The target is a HicA family toxin, or possibly one domain of it, from a type II toxin-antitoxin system of Hyphomicrobiales.

Target sequence: MRYREVQEQLRLVGILMSKRGGSHRVNHFGGGPETAYVTSDLDEALRAGLSMARPKHLPKNWCMLR

The binder is a nanobody, numbered sequentially along its chain, with binding loops CDR1, CDR2 and CDR3.

Starting sequence: QVQLVESGGALVQPGGSLRLSCAASGFTSDIYLARWYRQAPGKEREWVAGMIIFNGRASYEDSVKGRFTISRDDARNTVYLQMNSLKPEDTAVYYCNVVSDPHYWGQGTQVTVSS

Structure prediction before any mutation:
Amino acid sequence: MRYREVQEQLRLVGILMSKRGGSHRVNHFGGGPETAYVTSDLDEALRAGLSMARPKHLPKNWCMLR
Amino acid sequence: QVQLVESGGALVQPGGSLRLSCAASGFTSDIYLARWYRQAPGKEREWVAGMIIFNGRASYEDSVKGRFTISRDDARNTVYLQMNSLKPEDTAVYYCNVVSDPHYWGQGTQVTVSS
């Protein structure tokens, strides 16, 4: 996926991604610095952003035991 | 051992249909997104479709919108790509991918659209 495609995927689940030099910053809409995640890897930004958006409880057939 | 096992690739005529499958097993972490990619000879691998696992939301690359449909069977941990109205330019190796920690790739399955 390209940057714009990742950014759109995250926006649809309430996660903002912005570029900072060689890094990507992801956070909830309206989130402060304390909830931000920063990485240089676009696929990691995607994973982290989706993790932030994920409900605490998922169907067990796609969720690892906790 | 995490595995992604792809199947369903074949030779078909233009206008034909195929369904690809990606069976996922052995997970050690959550899966956030299932994706299909394709790579034609001499080209870069390109994203085709994706589904966010926790809400089922599908997204597509523009050239396949309206022709391809991503779906899943949660009981079988399987993701599908229904490909309709196939064209010669859809000829490629199709790869399954999951966004997790770490990311995983399938081995690929060959789709050939030719008269």

The site spans the target's N-terminal Met1, helical residues from Glu5 to Val13 and from Asp43 to Ala53, and the loop beginning at Arg54. All structures and outcomes here come from computation, and none from an assay. Each variant carries replacements in the binder and is compared with the reference, the best design up to that point.

Q: In CDR1, Tyr32 lies against target Arg47, Leu50, Ser51 and Arg54 and hydrogen-bonds to Ser51. In CDR2, Ile53 rests on target Trp62. Is p.Tyr32Gly/p.Ile53Asp a neutral change for binding?

A: No, it is predicted to be strongly detrimental, and the binder finds no reliable position. Removing a broad side chain and putting a charge beside tryptophan could each hurt, but their effects cannot be separated.

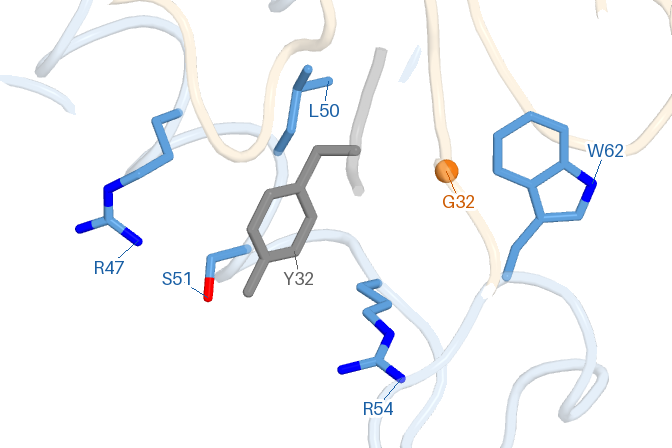
Replacement p.Tyr32Gly near target Arg47, Leu50, Ser51 and Arg54, with the old side chain gray, the new one orange and the target blue. In every panel, a dashed line is a polar contact in that particular model; only those that persist from model to model count as bonds in the text.

Q: Arg57 in CDR2 contacts target Leu12, and Ser100 in CDR3 grazes target Arg47. Could p.Arg57Val/p.Ser100Asp boost affinity?

A: No, predicted binding falls, and the docking becomes uncertain. Valine may be too short to reach Leu12, or aspartate may disturb CDR3.

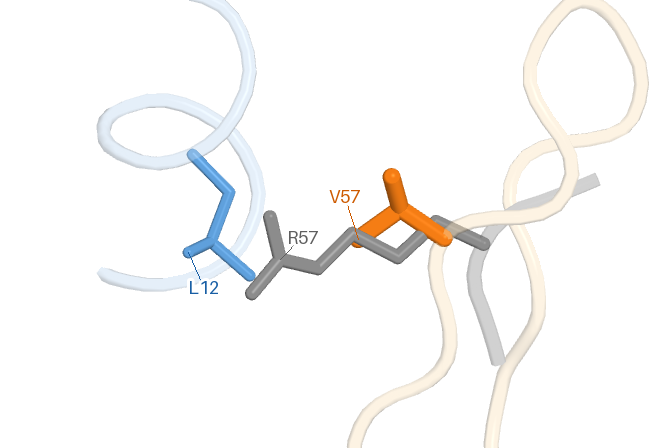
Replacement p.Arg57Val near target Leu12.

Q: Val99 in CDR3 sits against target Arg47. After p.Val99Ile, does the binder attach better than before?

A: Yes, it is predicted to attach far better, and this variant becomes the reference. Ile99 reaches target Asp43 and Leu46 as well as Arg47, so its extra carbon probably fills a gap along the helix. Elsewhere, binder Ala24 now meets target Trp62, and binder His103 meets target Arg47.

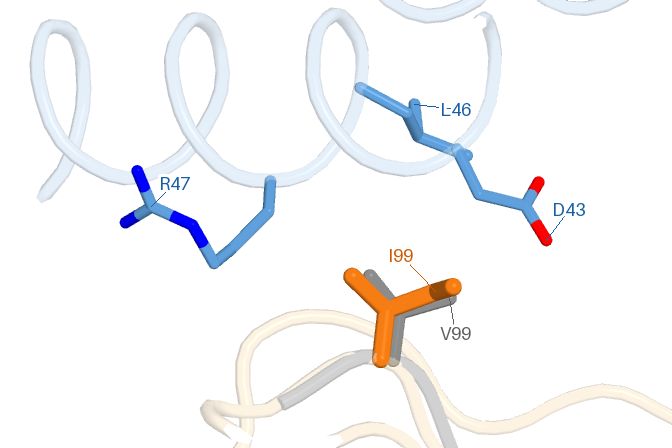
Replacement p.Val99Ile with target Asp43, Leu46 and Arg47.

Q: His103 in CDR3 touches target Asp43 and Arg47. Would p.His103Asp be preferred over the reference?

A: No, the reference is predicted to bind far better, and the variant has no dependable placement. Aspartate gives up the ring and may be repelled by target Asp43 and Glu44.

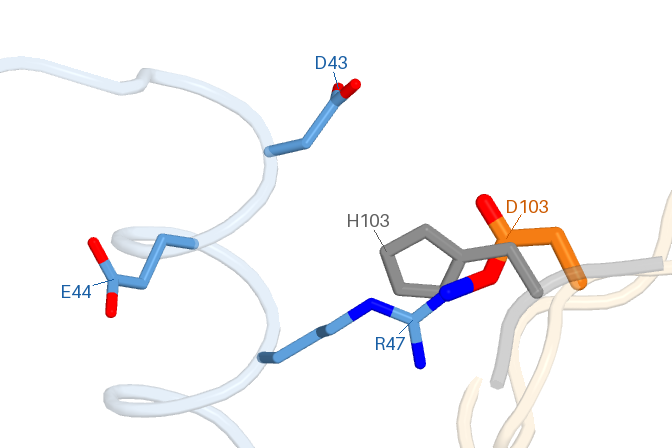
Replacement p.His103Asp near target Asp43, Glu44 and Arg47.

Q: Ser29 in CDR1 makes no consistent contact with the target. Is p.Ser29Met neutral for binding?

A: No, it is computed to be very detrimental, leaving the complex poorly defined. The contacts do not explain this, though a long side chain might crowd the target's loop or reshape CDR1.

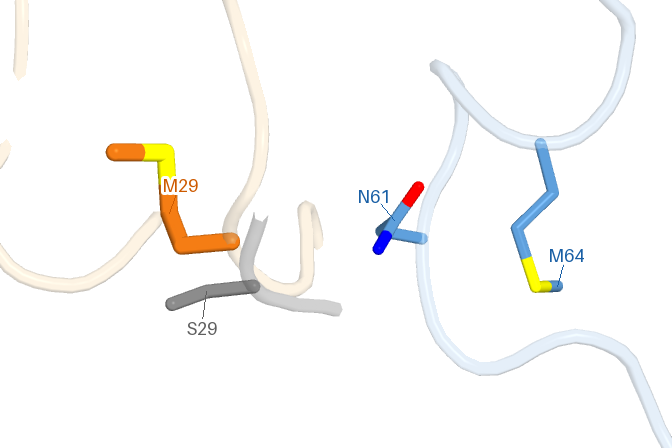
Replacement p.Ser29Met near target Asn61 and Met64.

Q: Ile99 in CDR3 nestles against target Asp43, Leu46 and Arg47. Could p.Ile99Thr strengthen binding?

A: No, it sharply reduces predicted binding, and no clear arrangement emerges. Threonine is branched like isoleucine but smaller and polar, which suggests that this spot needs nonpolar bulk.

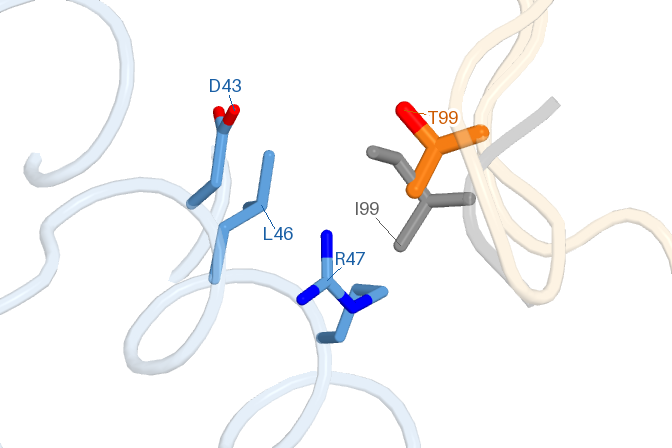
Replacement p.Ile99Thr near target Asp43, Leu46 and Arg47.

Q: In CDR2, Ile53 rests on target Trp62 and Arg57 on target Leu12. Does the binder attach better after p.Ile53Met/p.Arg57Gln?

A: Yes, it is expected to attach better, and both replacements enter the reference. Met53 only brushes Trp62, Gln57 keeps the Leu12 contact, and binder His103 gains a hydrogen bond to target Glu44. The gain may come from a subtle resettling of the binder, and this variant cannot assign it to either replacement.

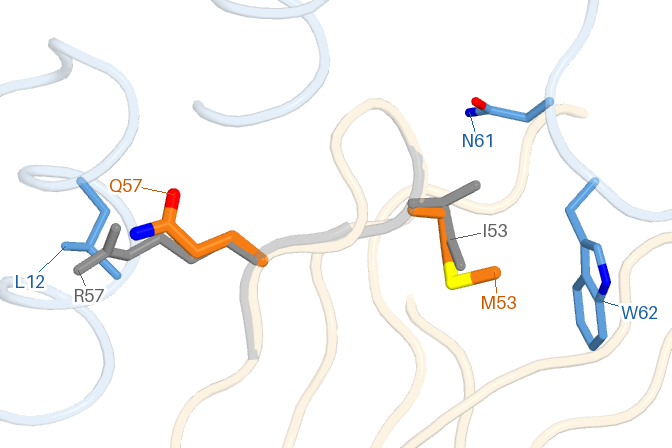
Replacements p.Ile53Met/p.Arg57Gln with target Leu12, Asn61 and Trp62.

Q: Ile52 in CDR2 leans on target Leu50. Would p.Ile52Phe be favored over the reference for engaging the target?

A: No, the prediction strongly favors the reference, and the variant cannot be placed with confidence. Phenylalanine is also hydrophobic, but its rigid ring is probably too large for the space among target Leu12, Val13 and Leu50.

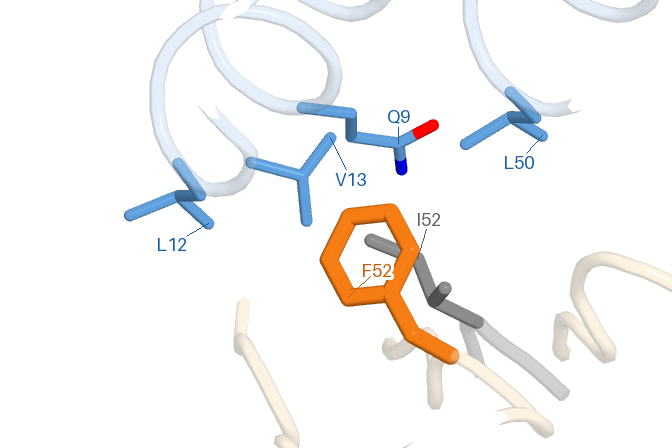
Replacement p.Ile52Phe near target Gln9, Leu12, Val13 and Leu50.

Q: Asp101 in CDR3 lies against target Arg47. Is p.Asp101Asn neutral as far as binding goes?

A: No, it is predicted to be highly detrimental, with no settled binding mode. Asparagine keeps the size but drops the negative charge, so attraction to Arg47 may matter, or aspartate may support the shape of CDR3.

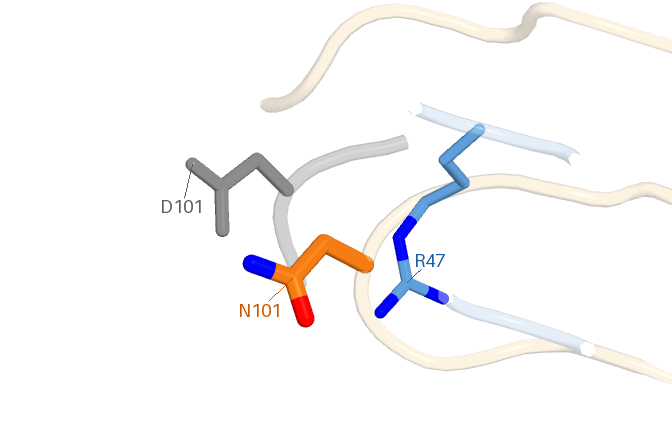
Replacement p.Asp101Asn near target Arg47.

Q: Ser59 in CDR2 hydrogen-bonds to target Gln9. Could p.Ser59Asp boost affinity?

A: No, computed binding drops steeply, and the binder's position becomes unclear. The larger side chain may not fit here, and its charge could be unwelcome near target Glu8.

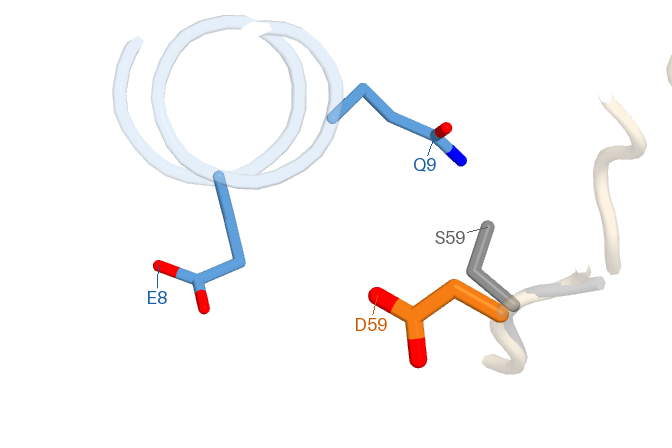
Replacement p.Ser59Asp near target Glu8 and Gln9.

Q: In the current reference, Ser29 in CDR1 skims target Met64. After p.Ser29Gly, does the binder attach better?

A: No, it is predicted to attach about as before, so Ser29 stays. Gly29 grazes target Asn61, and binder Asp30 gains packing against target Arg54. Together with the methionine result, this suggests that smallness matters more here than the hydroxyl.

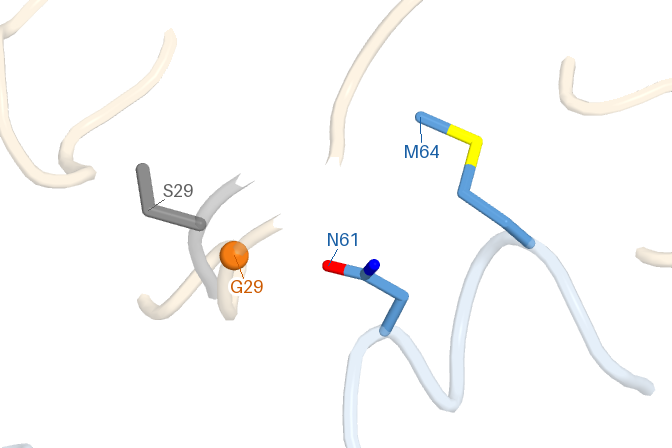
Replacement p.Ser29Gly with target Asn61 and Met64.

Q: Leu33 in CDR1 contacts target Leu46 and Leu50. Would p.Leu33Tyr be preferred over the reference?

A: Yes, it is predicted to bind better and becomes the new reference. Tyr33 keeps both leucine contacts, extends to target Met1 and Gln9, and hydrogen-bonds to Gln9. A ring with a polar tip seems well suited to linking these helices. Binder Ile52 also gains target Leu12 and Val13, while binder Asp101 loses its packing on target Arg47.

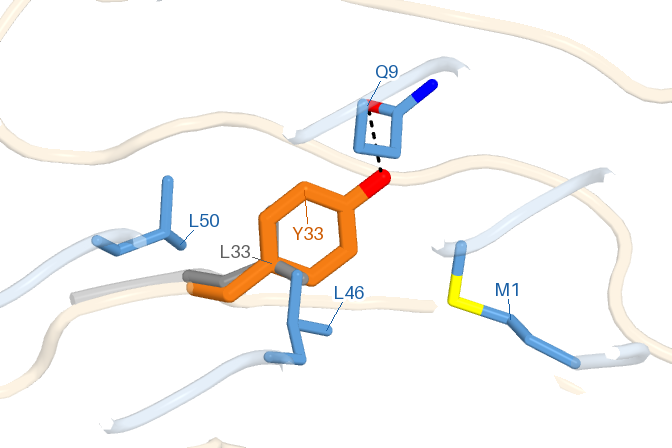
Replacement p.Leu33Tyr with target Met1, Gln9, Leu46 and Leu50.

Q: In CDR3, Ile99 fits against target Asp43, Leu46 and Arg47, while Ser100 just reaches Arg47. Is p.Ile99Glu/p.Ser100Asp a neutral change?

A: No, it is predicted to be severely detrimental, and no trustworthy complex forms. The added acids may clash with target Asp43 and Glu44, and nonpolar packing is probably lost. Both variants containing Asp100 fare badly, but neither isolates it.

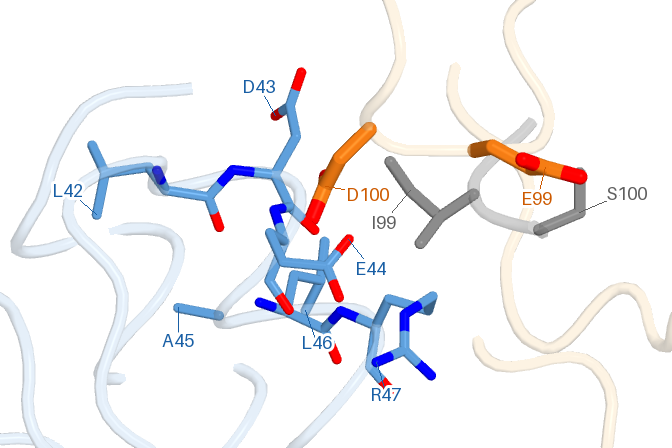
Replacements p.Ile99Glu/p.Ser100Asp near target Asp43, Glu44, Leu46 and Arg47.

Q: Ser59 in CDR2 still hydrogen-bonds to target Gln9. Could p.Ser59Gln strengthen binding?

A: No, it greatly weakens predicted binding. Gln59 keeps the hydrogen bond, but the binder shifts: its Ile52 leaves target Leu12 and Val13, and its His103 leaves target Arg47. Since aspartate also fares badly, this position probably needs a short side chain that lets the surfaces sit close.

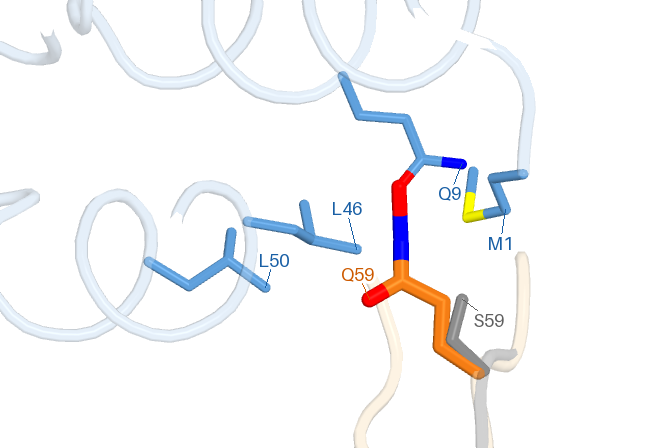
Replacement p.Ser59Gln with target Met1, Gln9, Leu46 and Leu50.

Q: Gln57 in CDR2 rests on target Leu12. Does the binder attach better after p.Gln57Arg, which restores the starting residue?

A: No, modelled binding is about as before, and Gln57 stays. Arginine touches Leu12 too, so length seems to matter more than charge. This points to Met53 as the source of the earlier joint gain, although the reference has since changed.

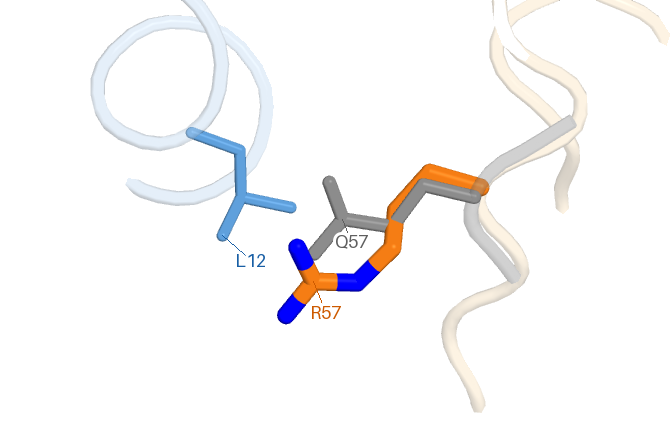
Replacement p.Gln57Arg with target Leu12.

Q: Tyr32 in CDR1 now lies across target Arg47, Leu50 and Ser51. Would p.Tyr32Leu be favored over the reference?

A: No, neither is predicted to bind better, so Tyr32 stays. Leucine covers the same residues, suggesting that hydrophobic bulk is enough, without a ring or hydroxyl.

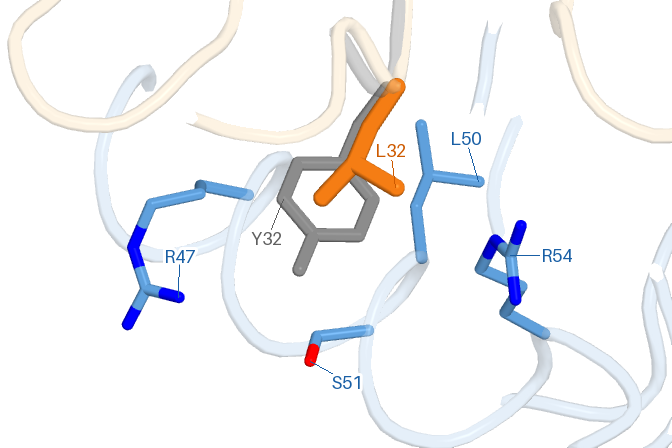
Replacement p.Tyr32Leu with target Arg47, Leu50, Ser51 and Arg54.

Q: Asp30 in CDR1 forms a salt bridge with target Arg54. Is p.Asp30Pro neutral for binding?

A: Yes, it is predicted to be about neutral, and Asp30 stays. Proline gives up the salt bridge but meets target Lys60 and Cys63. The new packing may compensate, or the bridge may contribute little.

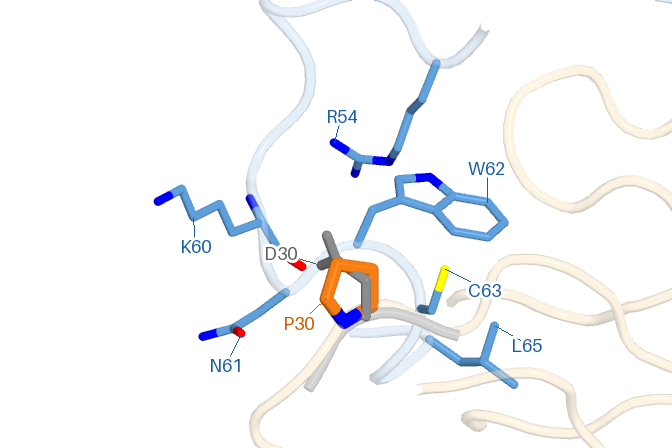
Replacement p.Asp30Pro with target Arg54, Lys60 and Cys63.

The best design overall carries p.Leu33Tyr/p.Ile53Met/p.Arg57Gln/p.Val99Ile. It has a confidently modelled interface and is predicted to bind far better than the starting nanobody.

Final sequence: QVQLVESGGALVQPGGSLRLSCAASGFTSDIYYARWYRQAPGKEREWVAGMIMFNGQASYEDSVKGRFTISRDDARNTVYLQMNSLKPEDTAVYYCNVISDPHYWGQGTQVTVSS

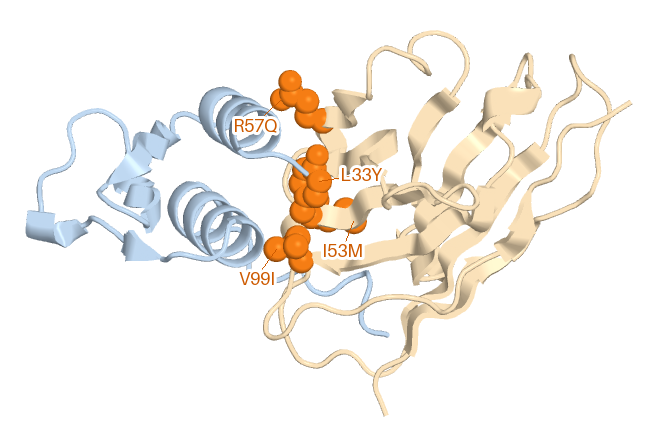
The whole final complex, with the target pale blue, the binder pale orange and the side chains that differ from the start as orange spheres.

The predictions favor a binder that covers the target's helices with closely fitted nonpolar side chains. Isoleucine suits binder position 99, against target Asp43, Leu46 and Arg47, and tyrosine suits position 33, linking target Leu46 and Leu50 to Met1 and Gln9. Target Leu50 is also covered by binder Ile52, Phe54 and a bulky residue at 32, either tyrosine or leucine. Position 57 accepts a long glutamine or arginine against target Leu12, and methionine at 53, finally resting on target Met64, is probably helpful.

Around this core, the predictions favor keeping binder Ser59 bonded to target Gln9, His103 beside target Asp43 and Arg47, Asp101 in CDR3, and a small residue at 29. Binder Arg35 pairs with target Asp43, and framework Tyr37 and Trp47 hold the target's N-terminus, though these residues, like Phe54, are never varied. The salt bridge from binder Asp30 appears replaceable. The predictions disfavor extra bulk at binder positions 29, 52 and 59, polar side chains at 99, and new acids in CDR3 near target Asp43 and Glu44.